# Editing a minibinder against a YhcH/YjgK/YiaL family protein

The target is a YhcH/YjgK/YiaL family protein from Bacillota.

Target sequence: MIYASLNAKKGNYQYPAAINTALEFLAKPETAELPVGRYELDGDNIFVLIQDQTTAPVENKRAESHRNYIDIQYLFTGKEVQGYAPLLPGVTGEEPAGKDNIFYETVENEQFVTLHPGEFTVYFTNDIHRPNCTMDEPVNIHKAVVKIKESLIK

Starting binder: GNLTPVIILSPKKYQSFDPEARKNYFYKVLGGKVGPLEFSPEQEKKFDKLLKLMLEFQKKIEEEQAQ

Predicted structure:
Amino acid sequence: MIYASLNAKKGNYQYPAAINTALEFLAKPETAELPVGRYELDGDNIFVLIQDQTTAPVENKRAESHRNYIDIQYLFTGKEVQGYAPLLPGVTGEEPAGKDNIFYETVENEQFVTLHPGEFTVYFTNDIHRPNCTMDEPVNIHKAVVKIKESLIK
Amino acid sequence: GNLTPVIILSPKKYQSFDPEARKNYFYKVLGGKVGPLEFSPEQEKKFDKLLKLMLEFQKKIEEEQAQ
Repeated sequence: MIYASLNAKKGNYQYPAAINTALEFLAKPETAELPVGRYELDGDNIFVLIQDQTTAPVENKRAESHRNYIDIQYLFTGKEVQGYAPLLPGVTGEEPAGKDNIFYETVENEQFVTLHPGEFTVYFTNDIHRPNCTMDEPVNIHKAVVKIKESLIK
Repeated sequence: GNLTPVIILSPKKYQSFDPEARKNYFYKVLGGKVGPLEFSPEQEKKFDKLLKLMLEFQKKIEEEQAQ
């Protein structure tokens, strides 16, 4: 799991190439103006979901992981709380047929981060996350979710 | 309503079409209402800039995967 900011001082390291390239796309001013939709950088291998969401209390959102895709979740406007927990050995969830999602009813040792505009999280396939939450009043958020097929990570 | 119109943009597929098919692709992508969408010159410029940006990133990804 990564929690960081596109506005942070650059370090002397690089993310994996596919993640770094996705973050470069998110940093373009044109990207901030995209309407809600799906934007394919490489078909089903790398795509960007631009979303409008309304946050809700943590108890009203499901915790999930993904089988084959890495998530980059980036906030354009609003404020979003996201839950995180490591996917430990022996933990199982609900696996809807034909979906990349695994859903978890209970999550041990869940931690929460608050995203502000310009901030992002990265969830690998062994990370449990709970998106679109609030611990305050519901607010509207405008966000991107980049999906990167895990096999592309080098 | 039960669905917000969802834009699906695939630059390679879009560029494979002749100009008339491109109009129909926009219509299909941008909401599927009766008749083709007519863009203002400003909207056309904005779309062309977005298309160019996405094609640049597709090329960058292809180069990265070839390494």

All structures and changes in binding described here come from computation, not experiment.

## 1. K13Y

K13Y is predicted to impair binding. K13, in the binder's first helix, has no lasting contact with the target, yet the tyrosine variant cannot be placed reliably. The contacts do not explain this loss, and the starting design remains the current lead.

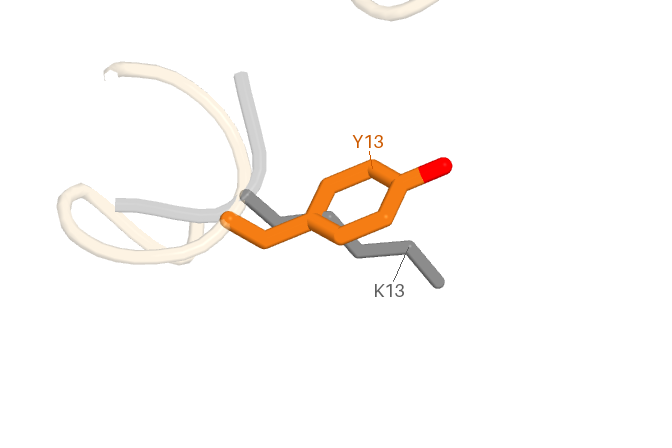
Binder edit K13Y, old side chain gray and new orange, with no target residue (otherwise blue) near enough to draw. Dashes in these pictures mark polar contacts in a single prediction; the text goes by what most predictions agree on, which may be fewer bonds.

## 2. I7L/L53Y/E64L

I7L/L53Y/E64L is predicted to be damaging. In the current lead, strand residue I7 rests against target P35 and Y39, while third-helix L53 meets target F25, K28 and E30. Binder E64 hydrogen-bonds to target T21, which a leucine side chain cannot do. The variant's binding mode is uncertain, and no single edit can be blamed.

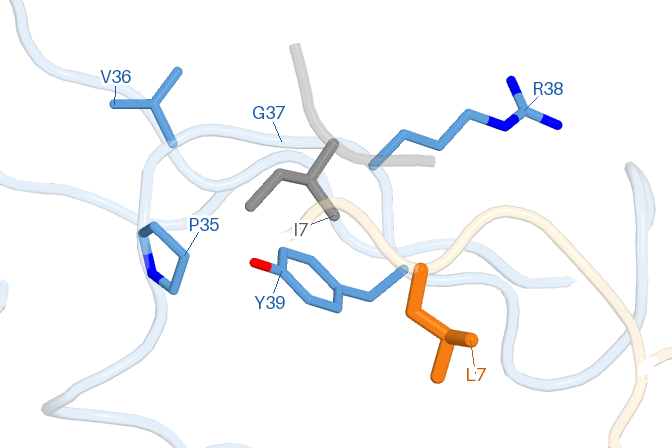
I7L overlaid on the earlier pose, beside target P35, R38 and Y39.

## 3. K33P

K33P is predicted to be tolerated. Neither residue at this binder loop position engages the target steadily, and the loop apparently accepts proline's restricted backbone. With nothing gained, the edit is not kept.

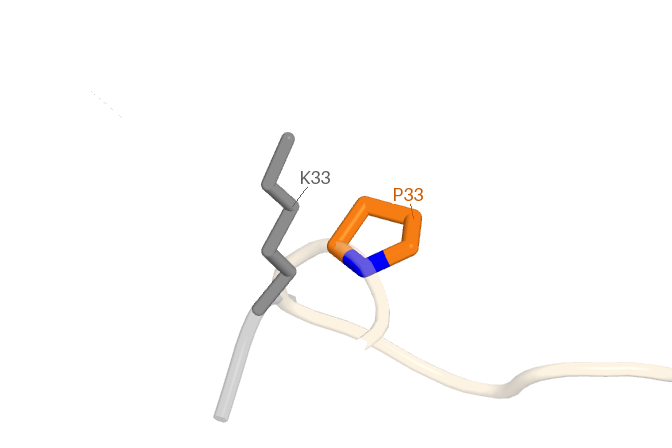
K33P, with the old binder overlaid on the new pose and no target residue nearby.

## 4. L9R/I61N/E64V

With L9R/I61N/E64V, the modelled interface deteriorates. Binder L9 lies against target Y39, and binder I61 nestles among target T21, L41, D42 and I46. Charged or polar replacements may suit these largely nonpolar contacts poorly, while valine cannot retain binder E64's hydrogen bond. No dependable complex emerges to test these explanations.

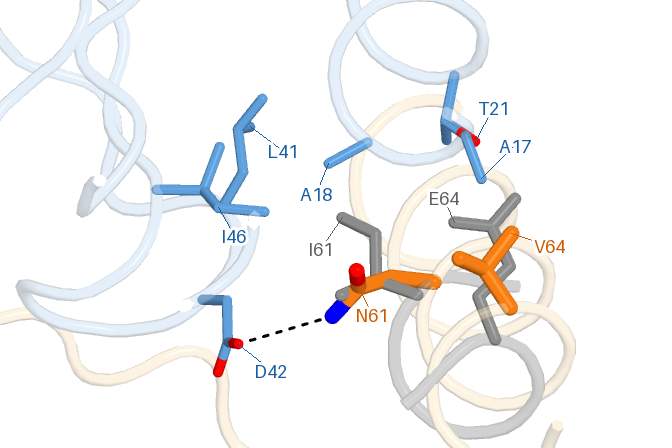
I61N and E64V near target A17, T21, L41, D42 and I46.

## 5. G32I

G32I leaves predicted binding about the same and is not carried forward. This binder loop position makes no persistent target contact before or after, so the added hydrophobic bulk probably has nothing on the target to cover.

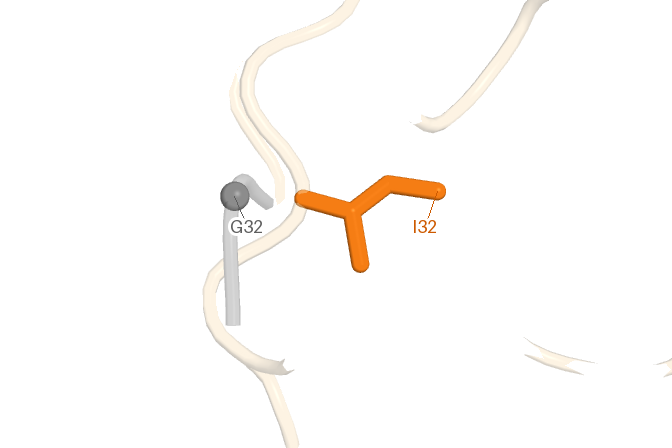
G32I, with no target residue close enough to show.

## 6. L9H/L53I/Q67D

L9H/L53I/Q67D is expected to hurt binding. It puts a more polar ring where binder L9 meets target Y39, and a β-branched residue, less suited to helices, where binder L53 meets target F25. It also replaces the binder's terminal Q67, which has a backbone hydrogen bond with target K154. The variant's placement is unreliable, and the effects cannot be separated.

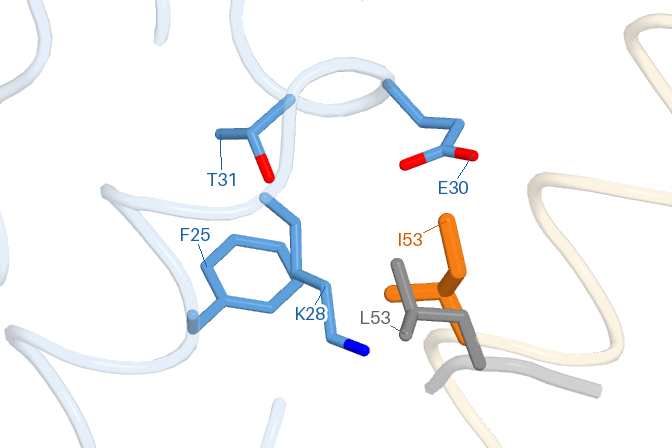
L53I beside target F25, K28, E30 and T31.

## 7. T4P/F26I/E64Q

T4P/F26I/E64Q is predicted to improve binding and becomes the current lead. Binder positions 4, in a loop, and 26, in the second helix, have no steady target contact in either design. Binder Q64 keeps glutamate's contact with target A17 and hydrogen bond to target T21, while binder K60 stops touching that threonine. Removing a charge while preserving the bond may help, but so might changes within the binder's fold.

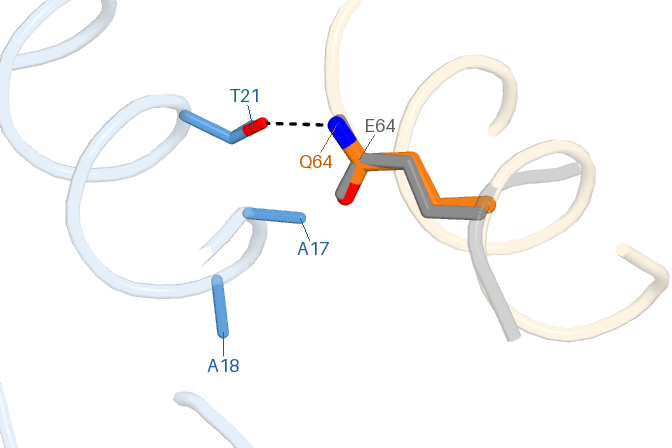
E64Q beside target A17, A18 and T21.

## 8. K46G

K46G is inferior by the score. Binder K46 forms a salt bridge with target E33 in the starting design, but has no stable target contact in the current lead, and neither does glycine. A plausible cause is that flexible glycine destabilizes the third helix, which supplies much of the interface.

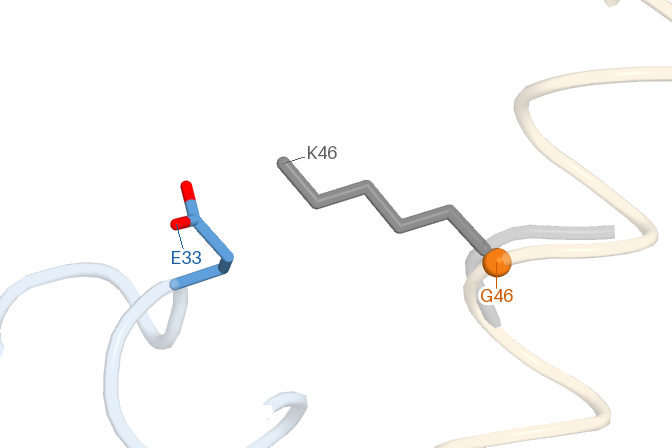
K46G near target E33.

## 9. L9I/F57Y/K60R

L9I/F57Y/K60R is predicted to be severely damaging. Binder L9 forms backbone hydrogen bonds with target R38 and E40, binder F57 sits among target T21, E24, F25 and K28, and binder K60 pairs with the charge of target E24. Each edit is chemically conservative, yet together they leave no convincing bound arrangement, suggesting that exact shape matters somewhere among these sites.

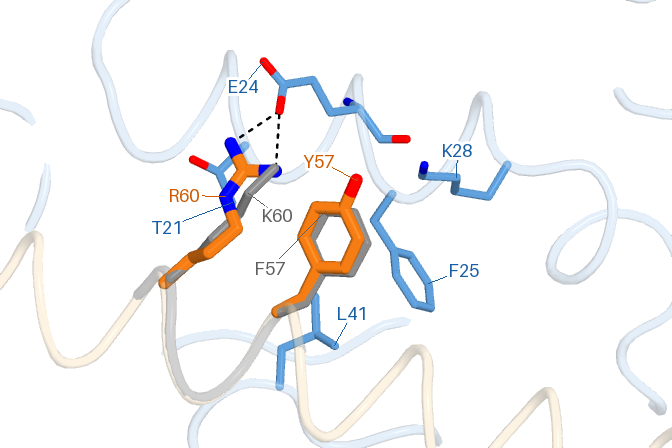
F57Y and K60R with target T21, E24, F25 and K28.

## 10. L50Y

With L50Y the modelled interface improves, and the variant becomes the current lead. In the binder's third helix, L50 touches target L34 and Y39, whereas tyrosine touches target L34 and P35. Nearby, binder K49 gains a salt bridge with target E33, and binder L53 gains contact with target E30 and L34. Aromatic rings often stack well on proline, and this one may help seat the helix against the target loop.

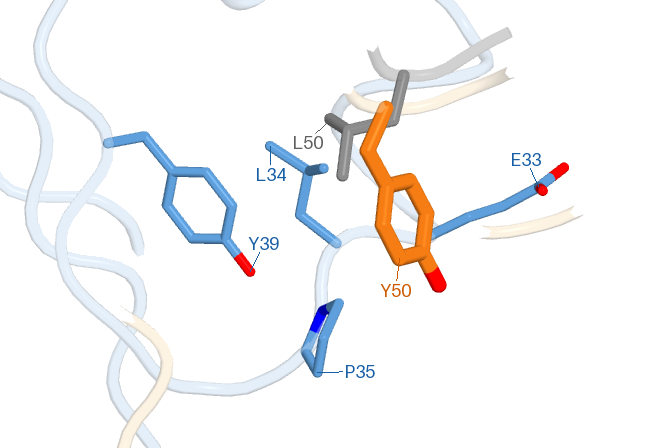
L50Y among target E33, L34, P35 and Y39.

## 11. P5T/L9S/L53A

P5T/L9S/L53A is expected to hurt binding greatly. Binder loop residue P5 has no regular target partner, but binder L9 covers target Y39, and binder L53 fits among target F25, K28, E30 and L34. Shrinking both leucines removes nonpolar surface, which could explain why the variant finds no well-defined position.

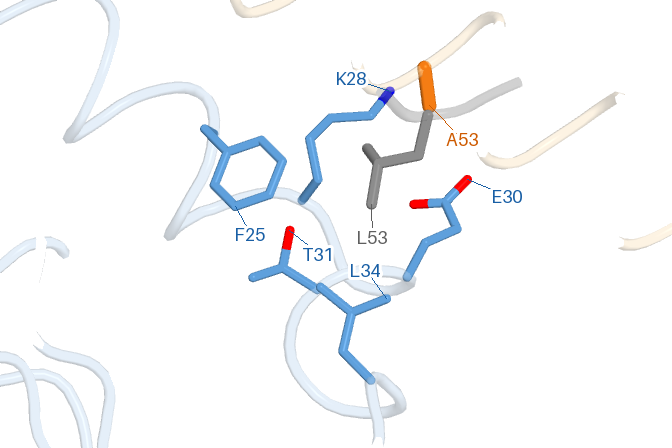
L53A overlaid on the earlier pose, with target F25, K28, E30 and L34.

## 12. N2K

N2K is neutral by the score and is not retained. Neither asparagine nor lysine holds a target contact from this loop at the binder's N-terminus, so the added charge seems to matter little.

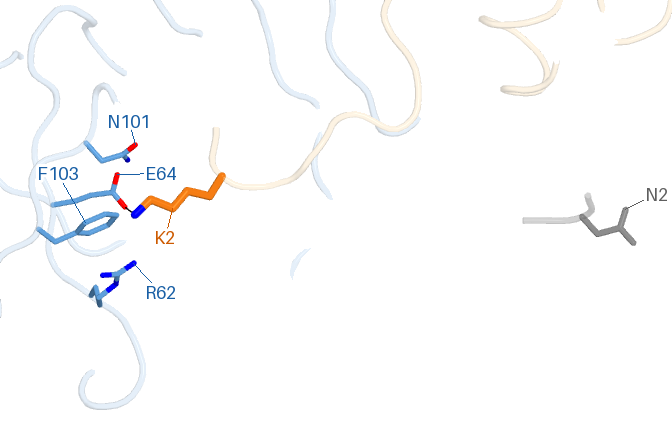
N2K, with the old binder overlaid on the new pose, near target R62, E64, N101 and F103.

## 13. F57Y

F57Y alone is predicted to impair binding. Tyrosine keeps the ring's contacts with target T21, E24, F25 and K28 and adds a hydrogen bond to the target E24 backbone. However, binder L53 loses touch with target L34, and binder E56 loses its salt bridge to target K28. Accommodating the hydroxyl may shift the helix, costing more than the new bond returns.

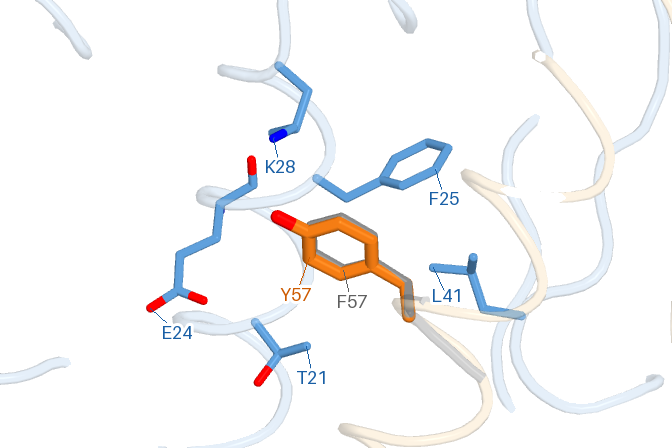
F57Y among target T21, E24, F25, K28 and L41.

## 14. I8D/K60Y/Q64M

The modelled interface deteriorates sharply with I8D/K60Y/Q64M. Binder I8 leans on target R38, and aspartate is a poorer strand former. The other edits remove the groups behind binder K60's salt bridge to target E24 and binder Q64's hydrogen bond to target T21. Any of these could contribute, as the new complex is too uncertain to interpret.

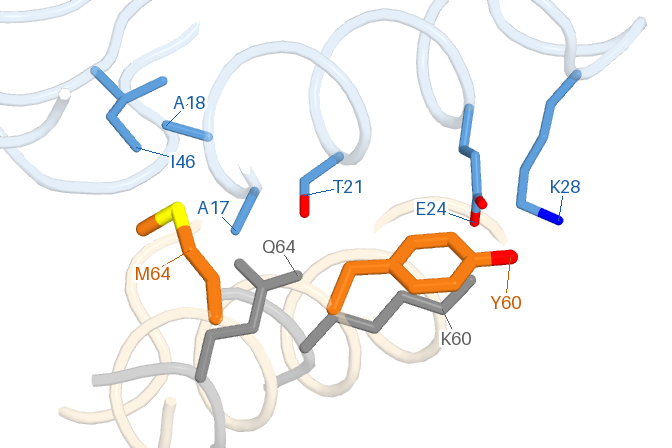
Q64M and K60Y near target A17, T21, E24 and K28.

## 15. I7W/F57D/K60H

I7W/F57D/K60H is far inferior by the score. Tryptophan may crowd binder I7's site beside target P35. Aspartate replaces the binder's F57 ring with a negative charge near target E24, and mostly neutral histidine is a poor substitute in binder K60's salt bridge. These remain inferences, since the variant has no trustworthy placement.

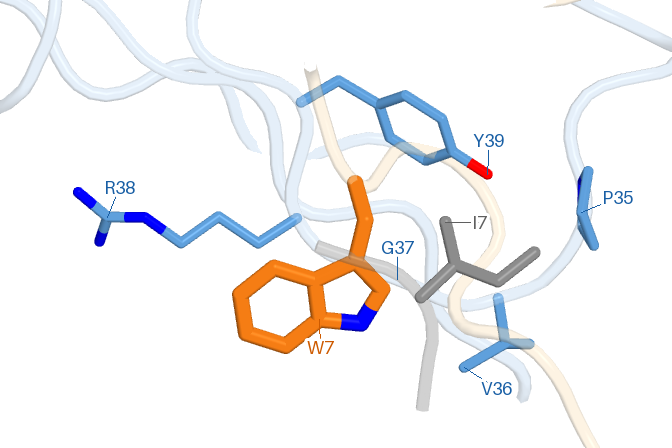
I7W overlaid on the earlier pose, beside target P35, R38 and Y39.

## 16. L53M

L53M is expected to hurt binding. Methionine reaches the same target residues as leucine: F25, K28, E30 and L34. Binder K60 regains contact with target T21, but binder Y50 parts from target P35, and the salt bridge from binder E56 to target K28 disappears. Leucine's compact, branched shape may hold its neighbors in place better than flexible methionine does.

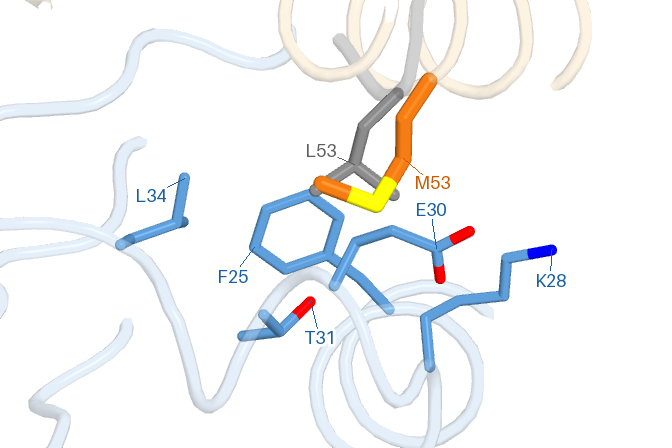
L53M among target F25, K28, E30 and L34.

## 17. F57L

F57L is predicted to impair binding severely. Binder F57 spans T21, E24, F25 and K28 on a target helix, and with leucine the binder can no longer be positioned with confidence. Hydrophobicity alone appears insufficient here, and the site probably needs the ring's broad, flat surface.

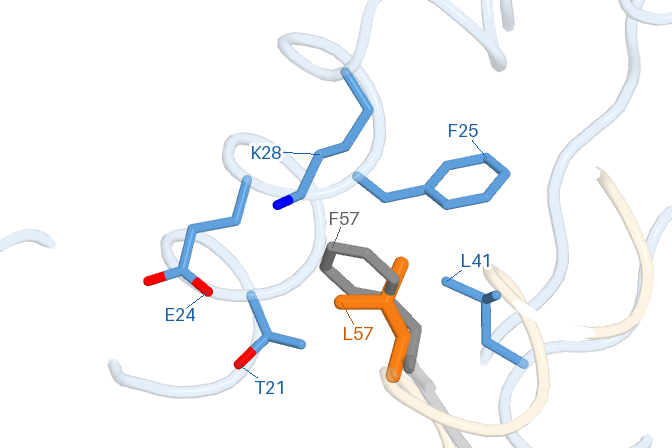
F57L beside target T21, E24, F25, K28 and L41.

## 18. L30M/F39P/M54L

L30M/F39P/M54L is predicted to be highly advantageous and becomes the current lead. Binder positions 30, in the second helix, and 39, in a loop, lack steady target contacts before and after. At binder position 54, leucine keeps methionine's contacts with target F25 and Y39 but gives up target E40 and L41.

Elsewhere, binder I7 gains a backbone hydrogen bond with target V36 and binder P11 settles against target E40, while binder K49 leaves target E30. The shorter leucine may let the strand sit closer, or the other edits may favor the bound shape of the fold. Credit belongs to the combination.

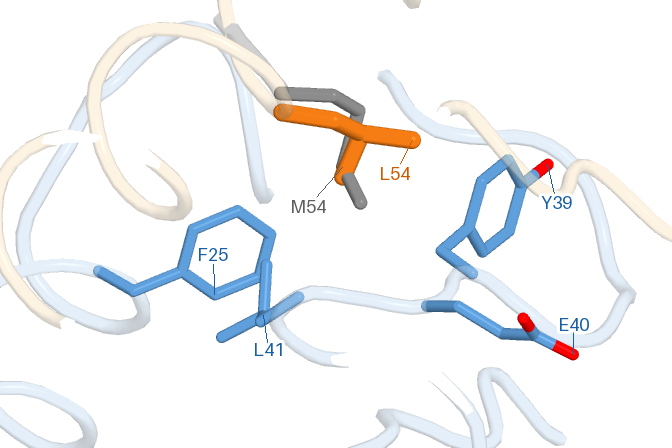
M54L with target F25, Y39, E40 and L41.

## 19. P11H

P11H is predicted to be strongly damaging. P11 begins the binder's first helix and rests on target E40, a contact histidine does not keep. Binder S10 also stops pressing against that glutamate, binder K12 loses its salt bridge to target D42, and binder I7 loses its bond to target V36. New contacts from binder K49 and Y50 to target E30 and E33, respectively, apparently cannot compensate. Proline's rigidity may organize this strand-to-helix junction.

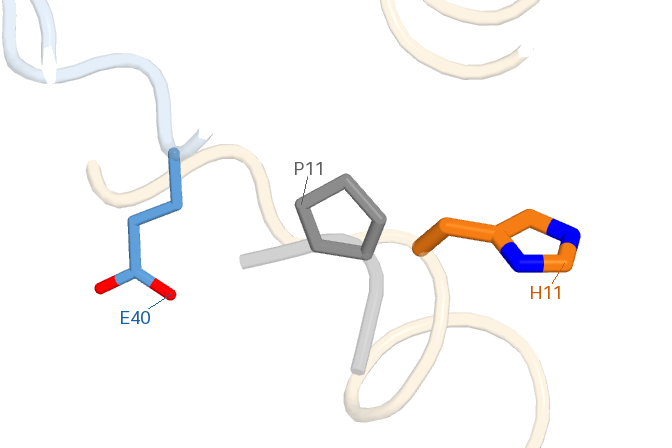
P11H beside target E40.

## The resulting design

The best design overall is variant 18, which carries T4P/F26I/L30M/F39P/L50Y/M54L/E64Q. Its interface is modelled with confidence, and it is predicted to bind far better than the start.

Final sequence: GNLPPVIILSPKKYQSFDPEARKNYIYKVMGGKVGPLEPSPEQEKKFDKYLKLLLEFQKKIEEQQAQ

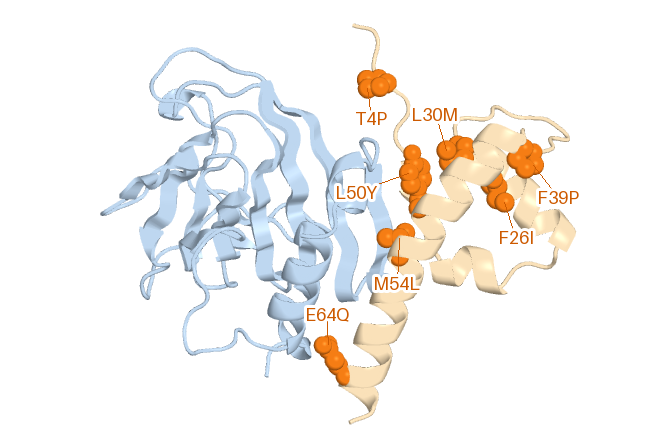
The final complex, with the target pale blue, the binder pale orange and side chains that differ from the start as orange spheres.

## What this target wants from a binder

The predictions favor a strand and a helix working together. Binder I7 and L9 pair through their backbones with target V36, R38 and E40, while their nonpolar side chains cover target P35 and Y39. Every variant that changes either fares worse, though always alongside other edits. Just beyond the strand, proline is favored at binder position 11.

Along the helix, the models favor a hydrophobic face: binder Y50 against target L34 and P35, binder L53, L54 and F57 around target F25, and binder I61 against target L41 and I46. Single edits support tyrosine over leucine at 50, leucine over methionine at 53, and phenylalanine over tyrosine or leucine at 57. Polar residues border this face, with binder K49, E56 and K60 complementing target E33, K28 and E24, and binder Q64 and Q65 hydrogen-bonding to target T21 and D42.

The predictions argue against small or charged replacements on the hydrophobic face, glycine within the helix, and gaining a hydrogen bond at the expense of neighboring contacts. Isolated edits to loops that do not touch the target offer little expected benefit.